Q: How does an antibody grip a surface where acidic side chains, which prefer water, sit beside nonpolar ones? That is the problem at this site on a YlxR domain-containing protein from Bacillota.

The target sequence: MRNKKIPLRKCIITGERLPKGELLRIAYSKDGALTIDPTGKAPGRGFYIVKSVEACEKAKKKNAIFHQLKMPEQESFYDELIAYVKSLEESTNG

The starting antibody Fv: VH: EVQLVQSGAEVKKPGASVKVSCKASGYTYTDYAYHWVRQAPGQGLEWIGGILEGNPPPKYRRKFQGRVTMTADTSTSTVYMELSSLRSEDTAVYYCTRRPLSFRGLEETYWGQGTLVTVSS VL: DVQVTQSPSSLSASVGDRVTITCRSSQSLQLSKSYNILSWYLHKPGKAPQLLIYGGSNRASGVPDRFSGSGSGTDFTLTISSLQPEDFATYYCLQDQILNRTFGQGTKVEIK

Folding the sequences together gives this model.
């Protein structure tokens, strides 16, 4: 309602608009590959995804991210993403 | 090219605190996880905790919970570990280590030179 | 929390021997078909630990071919195919999550 200072971002795989802090930023590295950017400080282009293991596993199965970006699938990216999001759940619960 | 340089050796009395620094040189602002690991005389390597700059909160091994605080200063590329209520059992060499967030990039892991902390009366 | 247990805790061997060290995890460390979040380290007195194997089986840059890692899920093995004089050290397996790590208790390899 009055939360004009909390920017919303769209999750590229679910389409949900959420506060930026609830999302994980993915950035393009200087080689053009995708890399996880948890601090949001990596320069250049980026996009956002929900911090949900289930959503990320579904995206891996369908290759939804690289399909939407019209890029060749990057080996291991989904596995690294899922491992990172899992580590957040353990940290939050632990 | 990247080096992790730790602060120098410390001698402390029981009950005191120690704060060890770990500065990364040659590289300043890519997302990394930092870990602190120690080895007491005659003992194995022991994980103390891990930190990712400002998000999420640091994670500590349970036996150190309540006695350890890890912080990071991104402006100086330095991470810190403070251990309080020191005991003689805390005498050890303390290492910082940095790993990339990519599991397949783990060969880009760096270790500091170690900091000897001696706790004696 | 994930526990990792090494065996044996120590061993003596001669130069040229094949050495096998095992590591068992209380939980599966398998991330994908080809990747497990398990690493092997070598540690010598007075030096920082050295990464040997990551991902269960990937040899780190500069590590000699005589070192190999195998296994998946909960059971892992480090093999030194032909022990050299410089290989006396303590070896650790490590579950290597991003913010959480668990070291095995270590295996001291002594050269006869």
């Amino acid at each position: 309602m009055r939360n004009k200072k909390i920017p919303l971002r769209k999750c590229i795989i679910t389409g949900e608009r959420l506060p930026k802090g609830e999302l994980l930023r993915i950035a393009y590295s200087k080689d053009g590959a995708l890399t996880i950017d948890p601090t949001g400080k990596a320069p250049g282009r980026g996009f956002y995804i929900v911090k949900s293991v289930e959503a990320c596993e579904k995206a891996k199965k369908k290759n939804a991210i690289f399909h939407q970006l019209k890029m060749p699938e990057q080996e291991s990216f989904y596995d690294e993403l899922i491992a990172y999001v899992k580590s957040l759940e353990e940290s939050t619960n632990g | 090219e990247v080096q992790l340089v730790q602060s120098g050796a410390e001698v402390k009395k029981p009950g005191a605190s120690v704060k060890v620094s770990c500065k990364a040189s040659g590289y300043t602002y890519t997302d990394y996880a930092y870990h602190w690991v120690r080895q007491a005389p005659g003992q194995g390597l022991e994980w103390i905790g891990g930190i990712l700059e400002g998000n999420p909160p640091p994670k500590y091994r349970r036996k150190f919970q309540g006695r350890v605080t890890m912080t990071a200063d991104t402006s100086t590329s330095t991470v810190y570990m403070e251990l309080s209520s020191l005991r003689s059992e805390d005498t050890a060499v303390y290492y910082c280590t940095r790993r990339p967030l990519s599991f397949r990039g783990l060969e880009e892991t760096y270790w500091g030179q170690g900091t000897l902390v001696t706790v004696s009366s | 929390d994930v526990q990792v247990t090494q065996s044996p805790s120590s061993l003596s061997a001669s130069v040229g021997d094949r050495v096998t060290i095992t590591c068992r995890s209380s939980q599966s460390l398998q991330l994908s078909k080809s990747y497990n979040i398990l690493s092997w380290y070598l540690h010598k007195p007075g030096k920082a630990p050295q990464l040997l194997i990551y991902g269960g089986s990937n040899r780190a840059s500069g590590v000699p071919d005589r070192f190999s890692g195998s296994g998946s899920g909960t059971d892992f093995t480090l093999t030194i195919s032909s022990l050299q004089p410089e290989d006396f050290a303590t070896y650790y397996c490590l579950q290597d999550q991003i913010l959480n790590r668990t070291f095995g208790q270590g295996t001291k390899v002594e050269i006869k």

A: The site includes a helix bearing Asp79, Glu80, Ala83 and Tyr84, and a loop bearing Asp37, Pro38 and Thr39. Numbering runs sequentially along each chain, without an antibody scheme. All structures and binding effects here are computed, not measured.

Q: What does light-chain S32R do? In CDR-L1, Ser32 only grazes target Asp79.

A: Predicted binding is far weaker than for the start. Arginine might seem suited to an acidic neighbor, but no reliable pose emerges to explain the result.

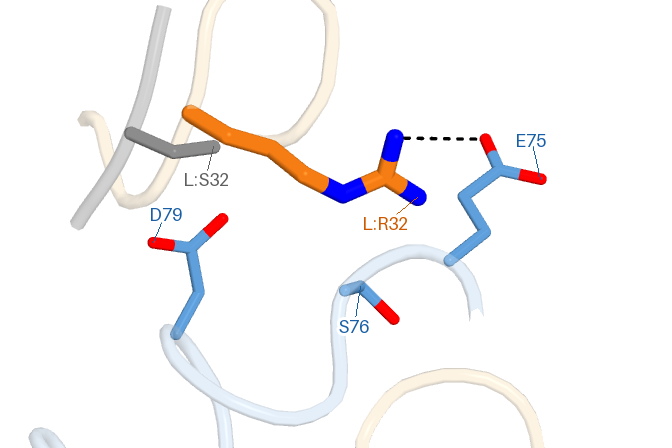
Light-chain S32R near target Glu75, Ser76 and Asp79, with the old side chain gray, the new one orange and target residues blue. Each close-up shows one of several predicted models, with close polar atoms joined by dashes; the text counts only contacts that most of the models share.

Q: What about heavy-chain R104N + light-chain L31K? Arg104 in CDR-H3 brushes target Ser76 and Glu80, while Leu31 in CDR-L1 rests against target Asp79 and Ala83.

A: This mutant ranks far worse, and its placement is uncertain. Losing leucine's nonpolar contact may contribute.

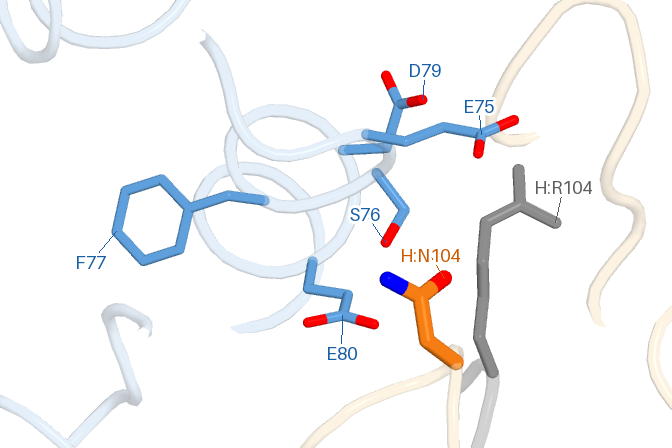
Heavy-chain R104N, laid onto the earlier pose, near target Ser76, Asp79 and Glu80.

Q: And heavy-chain R104N alone, keeping the leucine?

A: It ranks worse, again without a dependable pose. Arginine's positive charge may suit the acidic helix, and the pair's larger drop suggests that light-chain L31K adds its own cost.

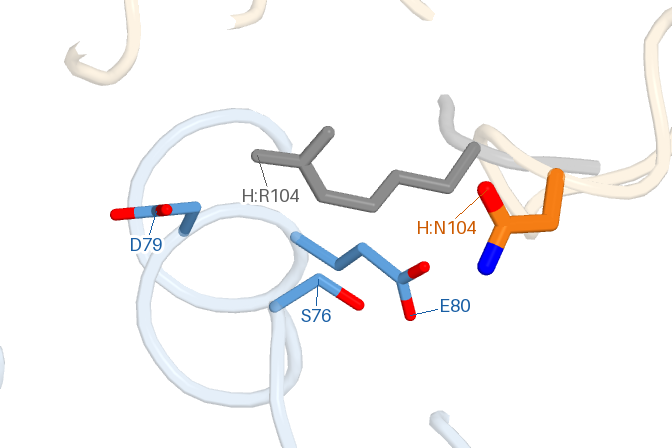
Heavy-chain R104N beside target Ser76, Asp79 and Glu80.

Q: How does heavy-chain L52I + light-chain Q97G fare? Leu52 in CDR-H2 lies against target Pro38 and Tyr84, and Gln97 in CDR-L3 just reaches target Glu90.

A: Predicted affinity is about unchanged, so the start remains the running best. Ile52 only skims Tyr84 and Gly97 has no lasting contact. New hydrogen bonds may compensate, from heavy-chain Asn55 and Lys59 to the target backbone at Pro38 and Glu90, respectively.

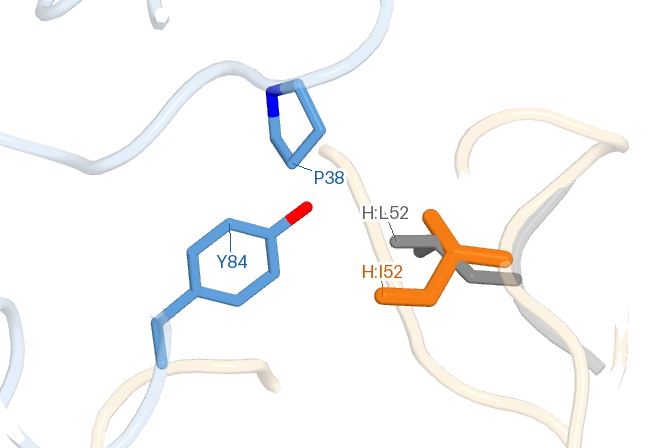
Heavy-chain L52I beside target Pro38 and Tyr84.

Q: What happens with heavy-chain R104T + light-chain S32G, replacing two residues that lightly touch the target helix?

A: The calculation disfavors it and gives no trustworthy pose. Losing the arginine may matter again, though neither edit is isolated.

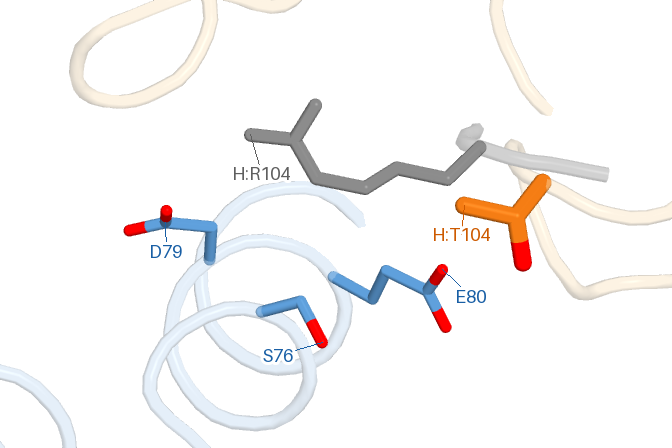
Heavy-chain R104T near target Ser76, Asp79 and Glu80.

Q: And heavy-chain L52I+P57N? Leu52 sits against target Pro38 and Tyr84, while Pro57, also in CDR-H2, grazes target Ser91.

A: Predicted binding is stronger, and both edits enter the running best. Ile52 keeps both contacts, Asn57 has no steady partner, and heavy-chain Leu101 gains target Tyr84 as heavy-chain Pro56 leaves target Leu88. Removing proline may let the loop settle differently, but the credit belongs to the pair.

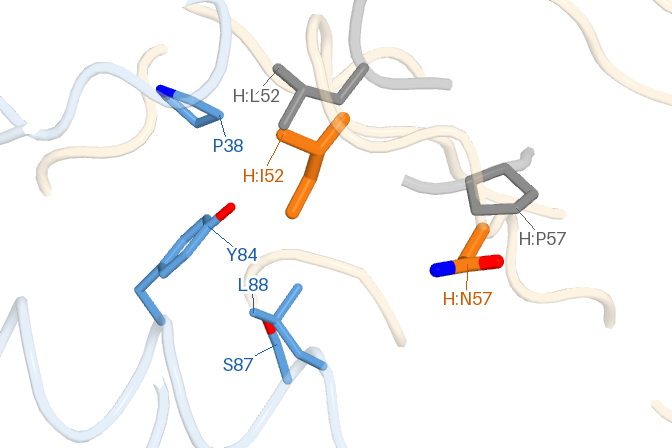
Heavy-chain L52I+P57N with target Pro38, Tyr84, Ser87 and Leu88.

Q: What does heavy-chain N55D do? This CDR-H2 asparagine brushes target Tyr84 and Leu88.

A: The modelled interaction gets weaker. Asp55 grazes only Leu88, and heavy-chain Phe103 loses its backbone hydrogen bond to target Glu80. A carboxylate probably fits poorly beside these largely nonpolar residues.

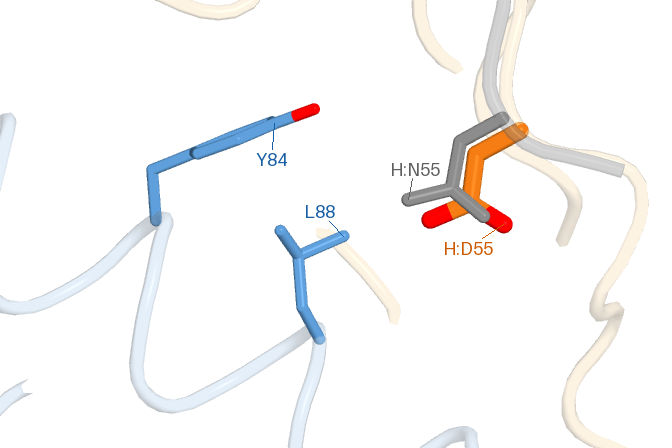
Heavy-chain N55D beside target Tyr84 and Leu88.

Q: How about light-chain I37E? Ile37 in CDR-L1 makes no consistent target contact.

A: Predicted affinity increases, so the edit is carried forward. Glu37 merely brushes target Ala83, but light-chain Ile98 now lies against that alanine. Target Asp79 gains packing from heavy-chain Phe103 and a hydrogen bond from light-chain Ser32. The benefit seems indirect, through the seating of neighboring loops.

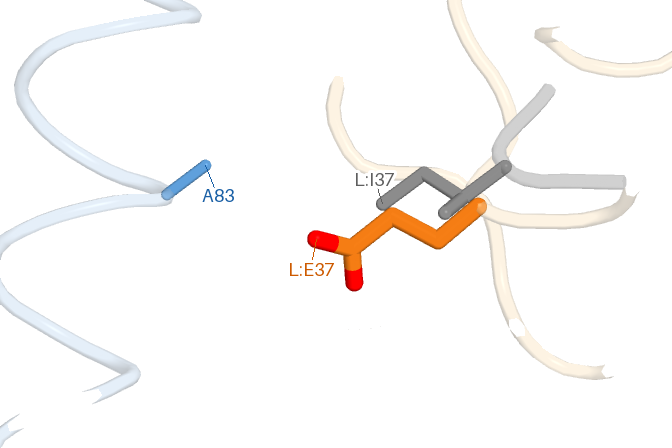
Light-chain I37E near target Ala83.

Q: What comes of heavy-chain G54V+L101Y? Gly54 in CDR-H2 skims target Pro38 and Thr39, and Leu101 in CDR-H3 nestles against target Pro38 and Tyr84.

A: It ranks far worse than the running best. Both positions keep their partners, but heavy-chain Asp31 loses packing and a hydrogen bond at Thr39, and heavy-chain Ile52 loses Tyr84. Extra bulk at either position may displace these neighbors.

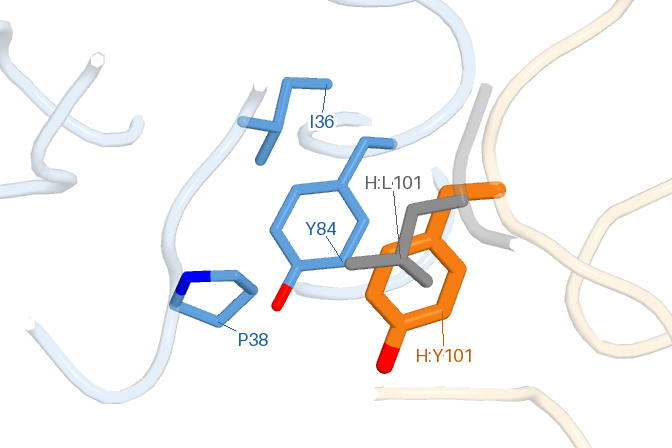
Heavy-chain L101Y with target Ile36, Pro38 and Tyr84.

Q: And heavy-chain Y29F+L101T? That changes the same leucine, plus a CDR-H1 tyrosine resting on target Pro43.

A: Predicted binding is much weaker. Phe29 has no stable contact, and Thr101 retains only target Tyr84. Heavy-chain Asp31 loses target Pro38 and its hydrogen bond to the Thr39 backbone. Trimming these side chains probably loosens the hold on the target loop, despite a new salt bridge from light-chain Glu37 to target Lys86.

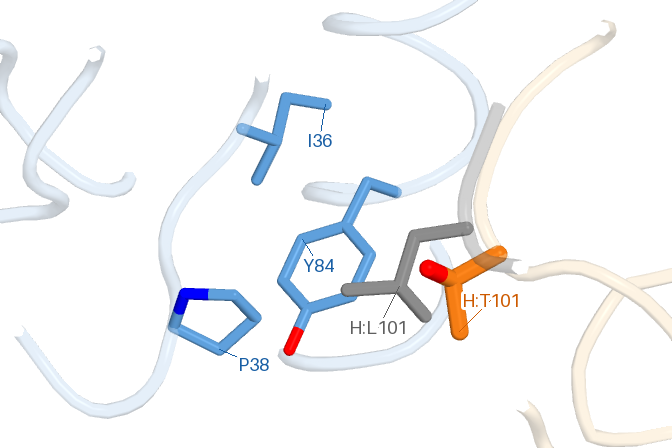
Heavy-chain L101T with target Ile36, Pro38 and Tyr84.

Q: How does heavy-chain R104N behave in this background? Arg104 now forms a salt bridge with target Glu80 and a hydrogen bond to the backbone of target Leu34.

A: It is strongly disfavored by the calculation, with no convincing pose. Asparagine is neutral and presumably too short to replace those interactions.

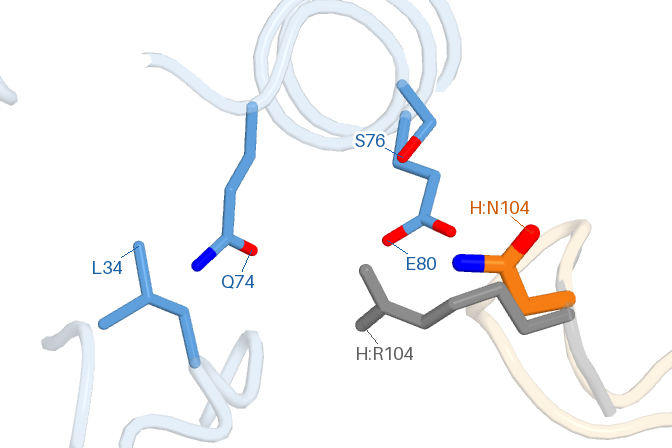
Heavy-chain R104N, laid onto the earlier pose, near target Leu34, Gln74, Ser76 and Glu80.

Q: What about heavy-chain D31N + light-chain Q97N? Asp31 in CDR-H1 contacts target Pro38, hydrogen-bonds to Thr39 and forms a salt bridge with Lys41, while lying near Asp37. Gln97 has no steady partner.

A: The modelled interaction gets stronger, making this the running best. Asn31 gives up the salt bridge, keeps Pro38 and Thr39, and hydrogen-bonds to Asp37. Asn97 settles against target Ser87. The amide at heavy-chain position 31 plausibly relieves charge repulsion, though either edit could supply the gain.

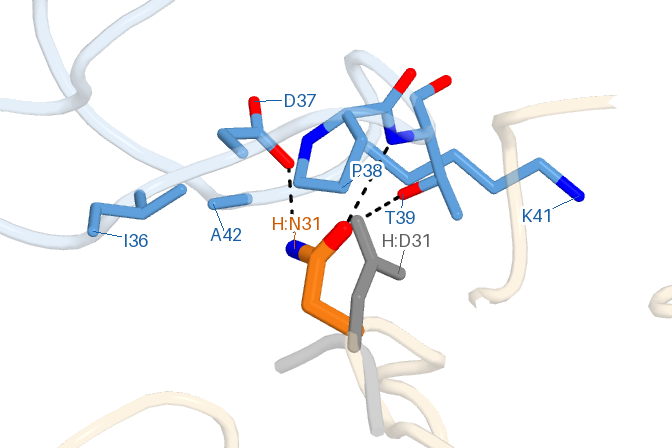
Heavy-chain D31N beside target Asp37, Pro38, Thr39 and Lys41.

Q: How does heavy-chain K59Y + light-chain I98L fare? Lys59 in CDR-H2 hydrogen-bonds to the target backbone at Ser87 and Glu89, and Ile98 in CDR-L3 covers target Ala83 and Tyr84.

A: Predicted affinity decreases. The pose shifts, neither new residue holds a contact, and heavy-chain Leu101 and Phe103 lose packing against the helix. New contacts from heavy-chain Asn55 and Arg104 apparently cannot compensate. Either original residue may help position the antibody.

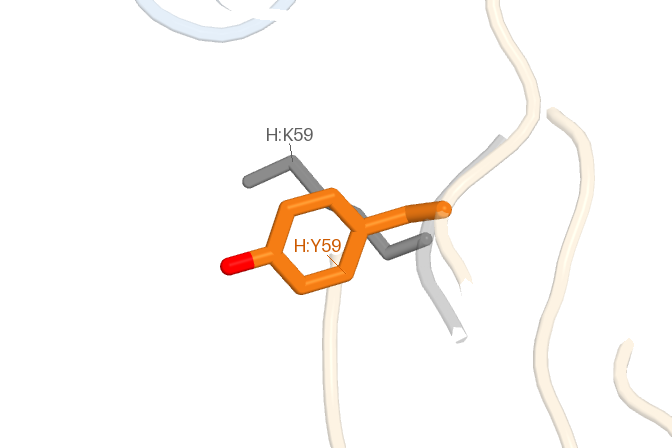
Heavy-chain K59Y, with the old binder laid onto the new pose and no target residue close enough to draw.

Q: What does heavy-chain F103D do? Phe103 in CDR-H3 lies across target Asp79, Glu80 and Ala83, and its backbone hydrogen-bonds to Glu80.

A: This mutant ranks far worse. In a shifted pose, Asp103 sits against Glu80, while light-chain Leu31 loses Ala83 and light-chain Ser32 loses its bond to Asp79. Both repulsion and the missing ring probably contribute.

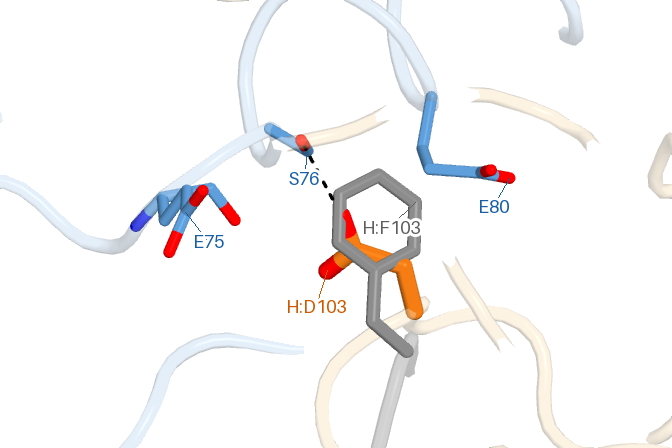
Heavy-chain F103D near target Glu75, Ser76 and Glu80, with the old binder laid onto the new pose.

Q: And heavy-chain F103P + light-chain S34N? Besides that phenylalanine, it replaces a CDR-L1 serine that grazes target Asp79.

A: Predicted binding is weaker. Pro103 touches only target Glu80, and Asn34 has no lasting contact. Light-chain Ser32 loses its bond to Asp79, and light-chain Ile98 leaves target Ala83. Proline lacks both the aromatic surface and a backbone NH, a likely cost, although S34N may share responsibility.

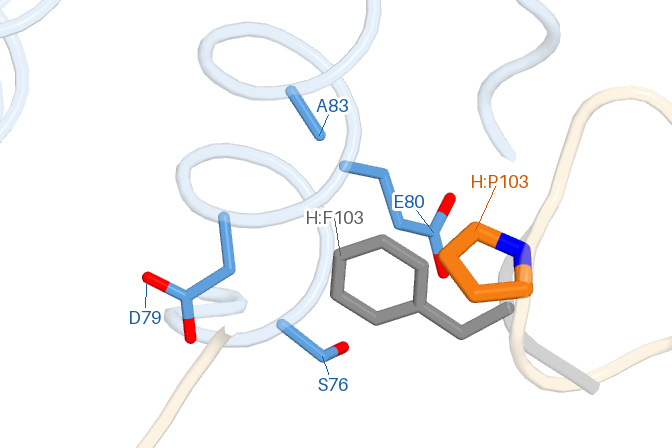
Heavy-chain F103P with target Ser76, Asp79, Glu80 and Ala83.

Q: Which design ranks best overall?

A: The one carrying heavy-chain D31N+L52I+P57N and light-chain I37E+Q97N. Its modelled interface is confident, and its predicted binding is far stronger than the start's.

Its sequence: VH: EVQLVQSGAEVKKPGASVKVSCKASGYTYTNYAYHWVRQAPGQGLEWIGGIIEGNPNPKYRRKFQGRVTMTADTSTSTVYMELSSLRSEDTAVYYCTRRPLSFRGLEETYWGQGTLVTVSS VL: DVQVTQSPSSLSASVGDRVTITCRSSQSLQLSKSYNELSWYLHKPGKAPQLLIYGGSNRASGVPDRFSGSGSGTDFTLTISSLQPEDFATYYCLQDNILNRTFGQGTKVEIK

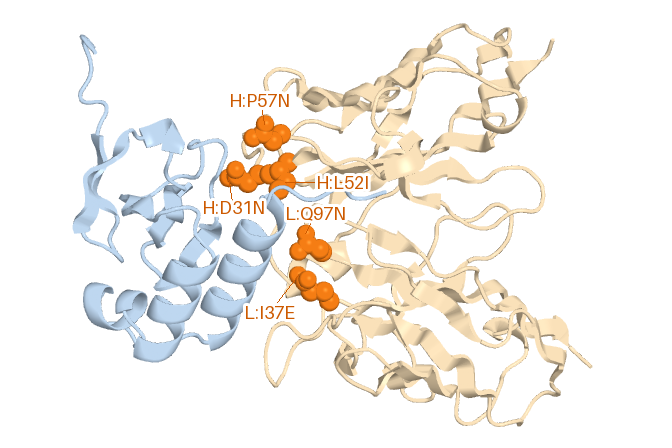
The whole final complex, with the target pale blue, the binder pale orange and side chains that differ from the start as orange spheres.

Q: What does this target want from a binder?

A: The predictions favor medium-sized aliphatic side chains, heavy-chain Ile52 and Leu101, against target Pro38 and Tyr84. Along the helix they favor nonpolar cover from heavy-chain Phe103 and light-chain Leu31 and Ile98.

The preferred polar partners are a neutral amide at heavy-chain 31 for target Asp37 and Thr39, arginine at heavy-chain 104 near the acidic helix, lysine at heavy-chain 59 for the target backbone, and a small hydroxyl at light-chain 32 for target Asp79.

The calculation disfavors acids at heavy-chain 55 and 103, long basic side chains at light-chain 32 and probably 31, and both paired edits that resize heavy-chain Leu101. Charge preferences appear local, since glutamate at light-chain 37 is favored even against this acidic site.